# A minibinder against an RNA 2-O ribose methyltransferase substrate binding domain-containing protein from Bacteroidota

Target sequence: MISKNEIKYIQSLYHKKTRDKENVFIVEGQKMVTELFQSNFGIKKVYATEKYVVPEWYSSAVTMISDIELGKMSRLETPNQVLAVVEKKQQQQRIDTEQIILALDGIQDPGNLGTIIRIADWFGIQQIVASQDSADCYNPKTVQATMGSIFRVDVQYLDLNNFLSQSKTKILGALLNGNNVLQHSSISKGILVIGNESKGIRENIKPYINEAVSIPAFGKAESLNAAVATGIILSHLIKK

Starting binder: DFFFFDDDGGADWIDLVLDLYFDAYALGFSDDADRAFLFDLLQRAQDARDDRDGLREIFDEYQRYRDRR

A model of the two together, with the target as the first chain:
Amino acid sequence: MISKNEIKYIQSLYHKKTRDKENVFIVEGQKMVTELFQSNFGIKKVYATEKYVVPEWYSSAVTMISDIELGKMSRLETPNQVLAVVEKKQQQQRIDTEQIILALDGIQDPGNLGTIIRIADWFGIQQIVASQDSADCYNPKTVQATMGSIFRVDVQYLDLNNFLSQSKTKILGALLNGNNVLQHSSISKGILVIGNESKGIRENIKPYINEAVSIPAFGKAESLNAAVATGIILSHLIKK
Amino acid sequence: DFFFFDDDGGADWIDLVLDLYFDAYALGFSDDADRAFLFDLLQRAQDARDDRDGLREIFDEYQRYRDRR
Repeated sequence: MISKNEIKYIQSLYHKKTRDKENVFIVEGQKMVTELFQSNFGIKKVYATEKYVVPEWYSSAVTMISDIELGKMSRLETPNQVLAVVEKKQQQQRIDTEQIILALDGIQDPGNLGTIIRIADWFGIQQIVASQDSADCYNPKTVQATMGSIFRVDVQYLDLNNFLSQSKTKILGALLNGNNVLQHSSISKGILVIGNESKGIRENIKPYINEAVSIPAFGKAESLNAAVATGIILSHLIKK
Repeated sequence: DFFFFDDDGGADWIDLVLDLYFDAYALGFSDDADRAFLFDLLQRAQDARDDRDGLREIFDEYQRYRDRR
């Protein structure tokens, strides 16, 4: 049983200001928390109903709660057994330009960002750099949309213009009328830039792109979701 | 492994589209007819994004196309 003040604290973590102040984020649901236990992320608290089986090594530290208490804390439509408060990862990692880097120019939808993180993980991309105005990767909607990939893919927020201007590796951009990505040779390193959902790659970023790539149209009009476009482009750039 | 139907936390029309595209890519569906079919399904899934039954029908339509190859 937990206090009303503890429930109120957890509810406050759905606001970015509180997460940033406390340097934590929320992970919800059986699948996500199971992935958390297999990660190297620091766990602050785990709240579980009796239906969730924690690893033996953590069983003495878990806070047991009722379904009613979970319902008060959770923002899921159907609360799912367990909620964790997790320490944010330190963002001072070096960027390894001998690998593929995904660069996000103003990806502002939390769901798109979460799906892009999951796609990156699927292809073994460990490094995402994002413009400061991109969605917060620790937004609860984003975290849930990663389906566990948040624990394996680093997202770094930086001045994207400055980062790209100093890069010495090839920079590919997803743009209209670029080289047909379906016929592109596979790559082992480079930066792939994905643009804003409504504006595409913005004008101050375009000068740094060494090669434009595009998904050829199969009809007269198309508008692909940013995450879908990312998945298709990567499936052709990365040999399976 | 299709994430759309087996995931209990947040799968949507985007997950369906990625599942279908990656399945088709793995099976070598790369001619012009395959690409046109897949792109049509992608557009229809986006249009049906809030219609779970519609997304199921799109999945079934892909399965029938795959089975004919």

Every structure and every effect on binding described here was computed, not measured.

## Helix 1 and its neighbours

The first design was A11R+L18I. Binder A11 had no regular partner, and L18 lay against target I119. With both mutations in place, predicted binding was about the same as for the parent sequence. The binder shifted, I18 still met I119, and R11 sat near the like-charged target R118. Either branched hydrocarbon seemed acceptable at 18, but the parent was kept.

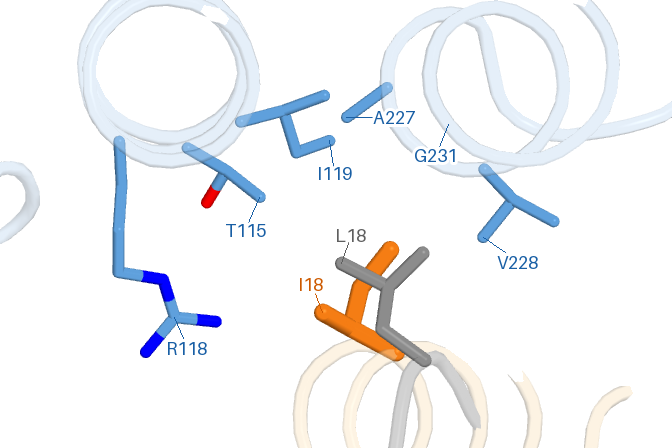
L18I among target I119, V228 and G231, with the old side chain gray, the new one orange and target residues blue. Dashes in these pictures mark polar contacts in a single prediction; the text follows the consensus of the predictions, so the two can differ.

In Y21F+F22M+R35H, the outgoing Y21 had touched target I232 and hydrogen-bonded to H236, F22 had met W122, F123, G231 and S235, and R35 had reached L182 and F218. Afterwards the binder likely bound as before. F21 retained I232, M22 lost only S235, and H35 retained L182, suggesting that hydrophobic cover mattered more than the hydrogen bond.

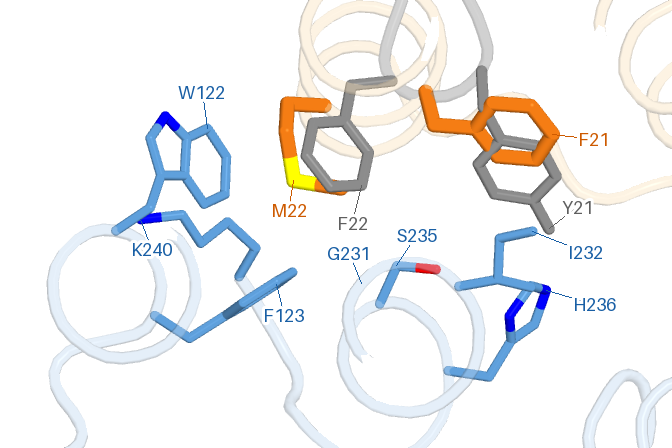
F22M and Y21F with target W122, F123, I232 and H236.

F3M+Y21M replaced the ring resting on target W122 and the tyrosine at I232 and H236. Relative to the parent sequence, the modelled interaction was neither stronger nor weaker. In a shifted arrangement, M3 grazed target K31 and R118, and M21 met G231 and I232. Binder Y25 picked up W122, perhaps compensating.

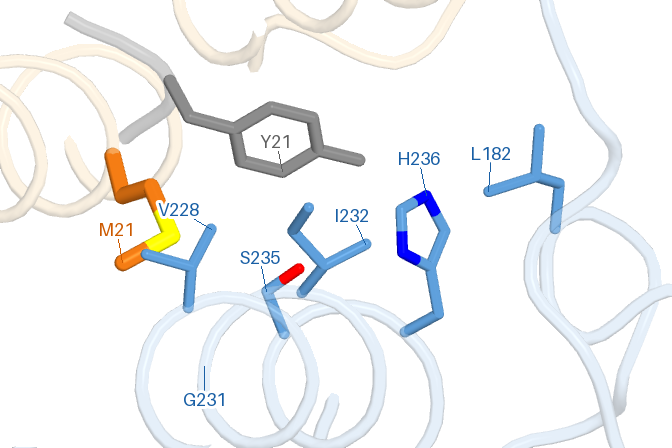
Y21M with target G231, I232 and H236.

Y25F+F39Q+Q46L changed Y25, which touched target H236 and K240 and hydrogen-bonded to the S235 backbone; F39, against F218 and L224; and Q46, near S223 and N225. The model indicated impaired binding and could not place the binder reliably. A polar glutamine facing greasy side chains is one plausible cause.

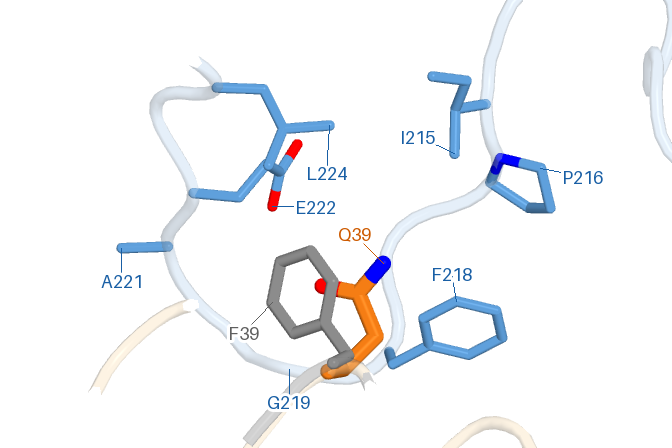
F39Q, laid onto the earlier design's pose, with target F218 and L224.

## The surface around target R118 and W122

F3P+D15F+Y25V removed F3 from target W122, D15 from its salt bridge with R118, and Y25 from S235, H236 and K240. These mutations seemed to leave affinity much higher, and the design became the parent sequence. F15 covered target T115, R118 and I119, while P3 made no lasting contact and V25 only brushed H236. Binder I14 gained target A227, L18 gained V228, and Q46 hydrogen-bonded to the S223 backbone. Burying a ring probably repaid the lost salt bridge, though no mutation was tested alone.

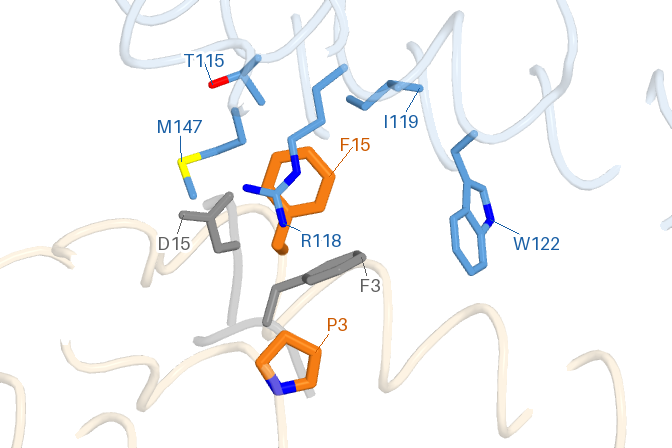
D15F and F3P with target T115, R118, I119 and W122.

F15S+L18F altered that ring at target T115, R118 and I119, along with the leucine against I119, V228 and G231. The pair was expected to weaken binding severely. No dependable complex emerged; serine may have left the patch uncovered, or F18 may have been too bulky.

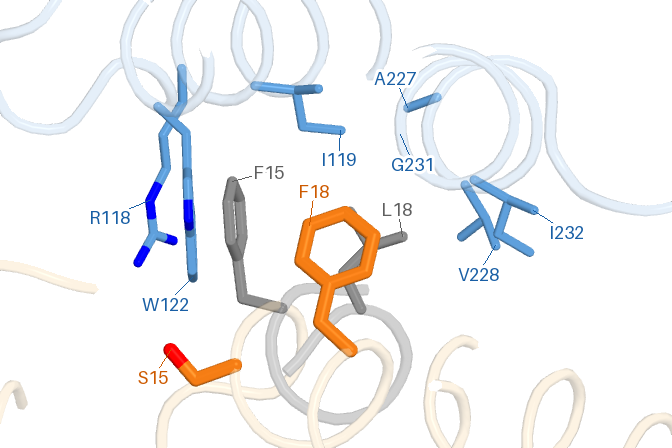
L18F and F15S with target R118, I119, V228 and G231.

G10R+F22R+D53R changed two residues without regular partners, plus F22 at target W122, F123, G231 and S235. With these arginines in place, predicted binding was weaker than for the parent sequence. The binder moved, R10 hydrogen-bonded to the target Q144 backbone, and R53 stayed free. R22 touched and hydrogen-bonded to S235 but left the aromatics, probably a poor exchange.

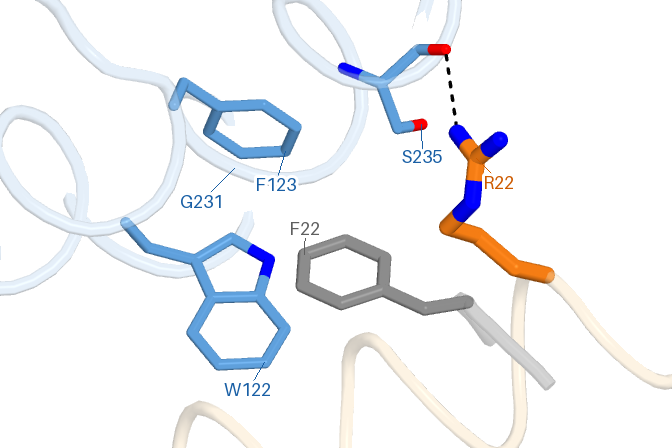
F22R with target W122, F123 and S235.

L18V+F22I shrank the side chains covering target I119 and V228, and W122 and F123, respectively. Afterwards the binder likely bound far more loosely. V18 met W122 and G231, I22 reached only W122, and binder Q46 lost its hydrogen bonds to the target backbone. The shorter pair apparently underfilled this surface.

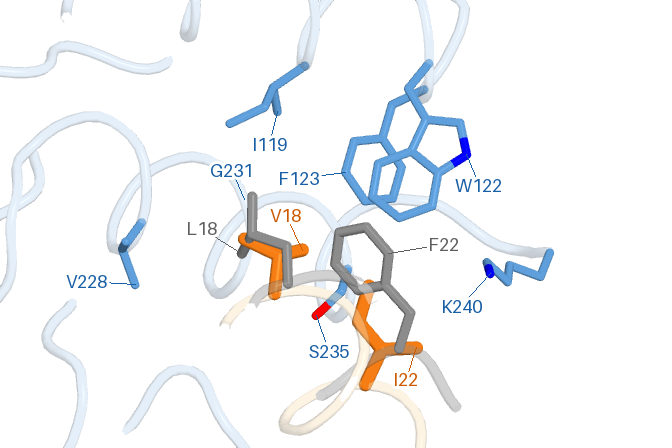
L18V and F22I with target I119, W122, F123 and V228.

## Aromatic contacts on both helices

In F4A+F39W, the original F4 had no regular partner, while F39 sat against target L182, I215 and F218. Relative to the parent sequence, the predicted interaction was weaker. W39 met F218 and L224, and the binder shifted, pulling L18 off target V228 and F22 off W122. The larger ring may have unseated helix 1.

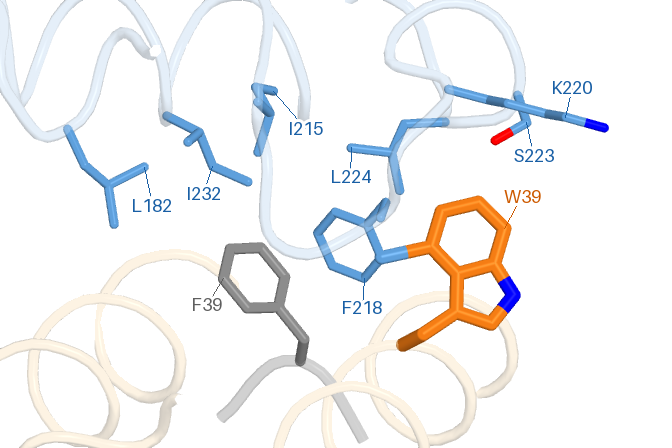
F39W with target L182, I215, F218 and L224.

F15Y+L18E+Y21Q replaced side chains running from target T115 and I119, past V228, to I232 and H236. The model indicated badly impaired binding, with no trustworthy placement. Burying a carboxylate at 18 would be costly, although the other mutations may have contributed.

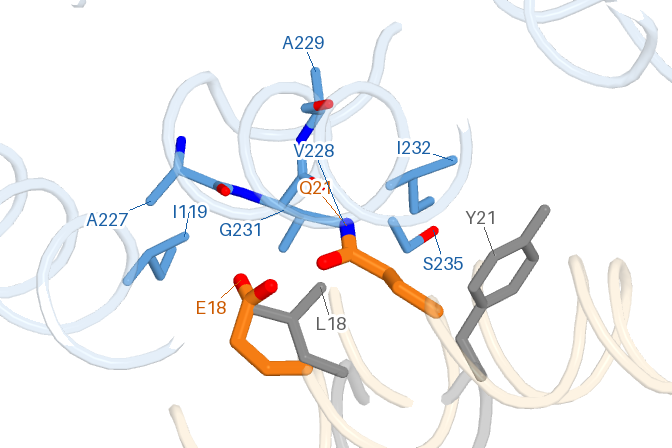
L18E and Y21Q, laid onto the earlier design's pose, with target I119, V228 and I232.

F15H+F22Y changed the rings covering target T115, R118 and I119, and W122, F123, G231 and S235. It seemed to leave affinity lower. H15 touched and hydrogen-bonded to R118 but lost T115 and I119, and Y22 kept only F123 and S235. More polar rings apparently suited these patches less well.

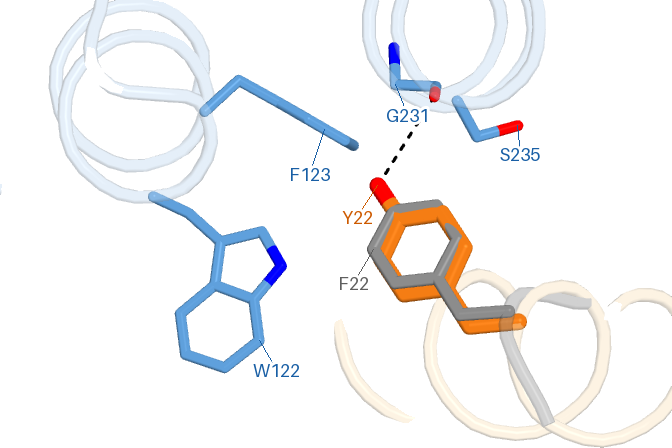
F22Y with target W122, F123, G231 and S235.

## The edges of the interface

L42V+E57A changed a helix 2 leucine that grazed target I232 and a helix 3 glutamate with no regular partner. The pair was expected to improve binding and was carried forward. V42 brushed target L224 and V228, and A57 stayed free, so the contacts do not explain the gain.

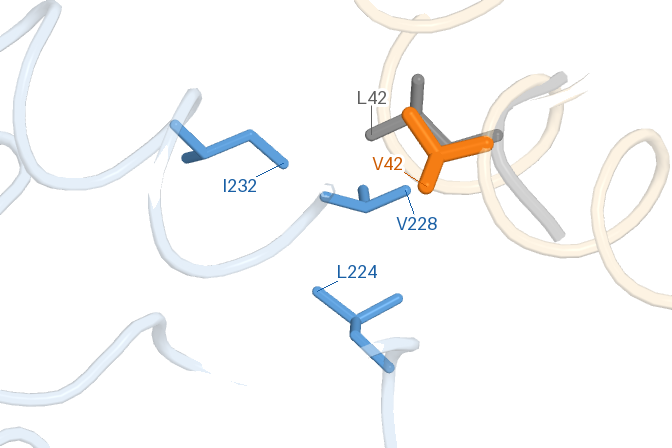
L42V with target L224, V228 and I232.

F4Y+D8V altered the binder's N-terminal loop, where F4 by now touched target M147 and D8 had no partner. With both in place, predicted binding matched the parent sequence, which was kept. Y4 let go, while V8 met target Q144 and M147, apparently swapping one peripheral contact for another.

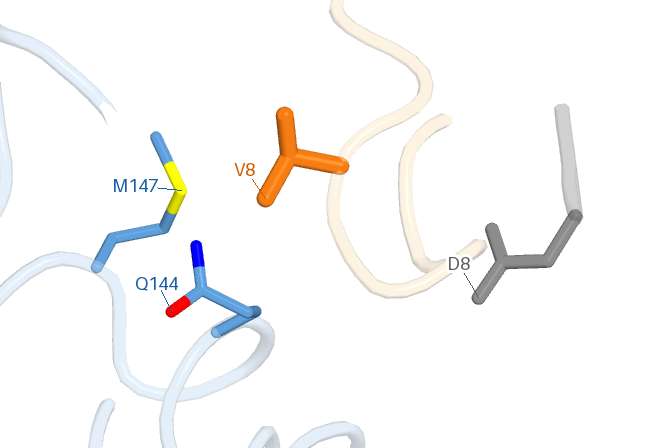
D8V with target Q144 and M147, the old binder laid onto the new pose.

D7E+Y21T+V25F changed the unengaged D7, Y21 at target I232 and H236, and V25, which skimmed S235 and H236. Afterwards the binder likely bound much more loosely. E7 stayed free and T21 kept only I232. F25 reached target L182, I215, F218 and I232, but the binder moved, with W13 losing N225, F15 losing T115 and L18 losing I119. The new ring's contacts may have come at the expense of the rest of helix 1.

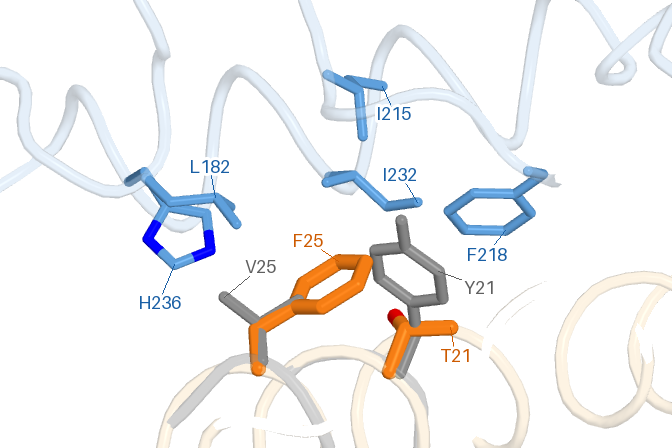
V25F and Y21T with target L182, F218, I232 and H236, the old binder laid onto the new pose.

A11V+R35Q+Q43L replaced the unengaged A11, R35 at target L182 and F218, and Q43, hydrogen-bonded to E222. Relative to the parent sequence, the modelled interaction was stronger, and all three were retained. V11 stayed free, Q35 kept L182, and L43 grazed L224. The benefit may have been indirect, since binder D12 gained a salt bridge to target R118 and V17 met V228.

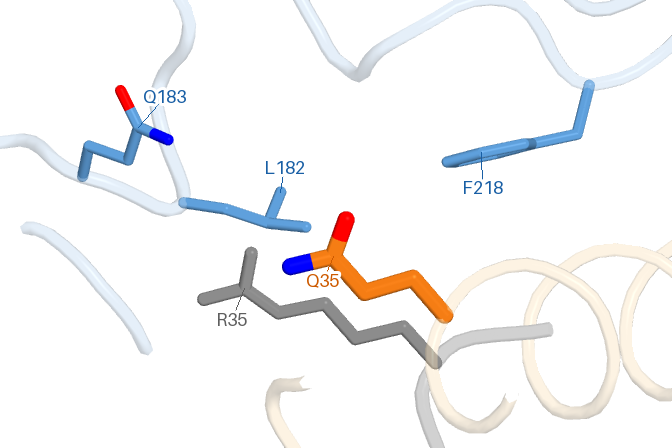
R35Q with target L182 and F218.

D19Q+A26S changed two helix 1 residues without regular partners. The model indicated unaltered binding, and the parent stood. S26 stayed free and Q19 reached target W122, while binder V17 lost V228, perhaps cancelling any benefit.

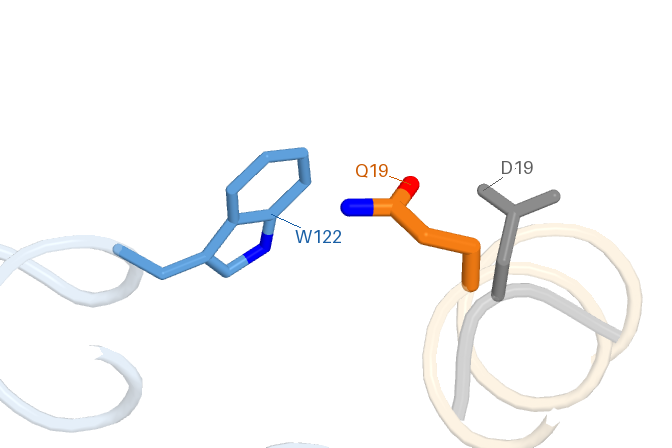
D19Q with target W122.

## What the target wants

The best design combined F3P+D15F+Y25V, L42V+E57A and A11V+R35Q+Q43L, and was predicted to bind far better than the start, with a confidently modelled interface.

Final binder: DFPFFDDDGGVDWIFLVLDLYFDAVALGFSDDADQAFLFDLVLRAQDARDDRDGLRAIFDEYQRYRDRR

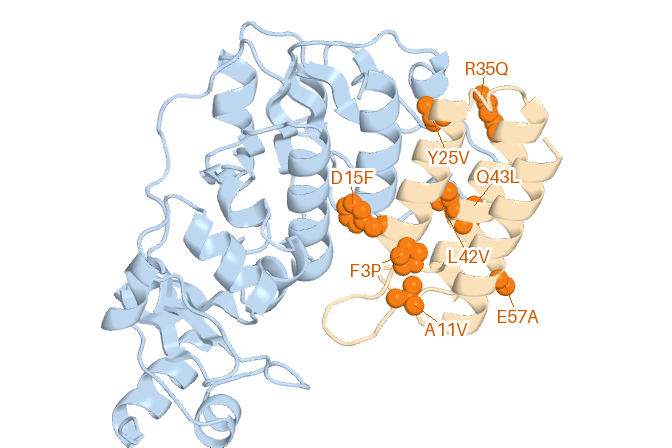
The final complex, with the target pale blue, the binder pale orange and side chains that differ from the start as orange spheres.

The predictions favor a hydrophobic face on binder helix 1. W13, I14 and V17 gather around target V228; phenylalanine at 15 covers T115, R118 and I119; leucine at 18 spans I119, V228 and G231; and phenylalanine at 22 meets W122 and F123. Position 21 suits a sizeable, largely nonpolar side chain against target I232, and 25 fared best as a small valine. On the earlier parent, I18, F21, M21 and M22 were tolerated.

On helix 2, the predictions favor phenylalanine at 39 against target I215 and F218. Polar contacts fit around this core, with binder D12 pairing with target R118 and Q46 hydrogen-bonding to the S223 and N225 backbone.

They disfavor more polar residues at 15, 18, 22 and 39, shrinking 18 and 22 together, short or amide side chains at 21, and extra bulk at 18, 25 or 39. Because mutations always came in groups, each single-position preference remains an inference.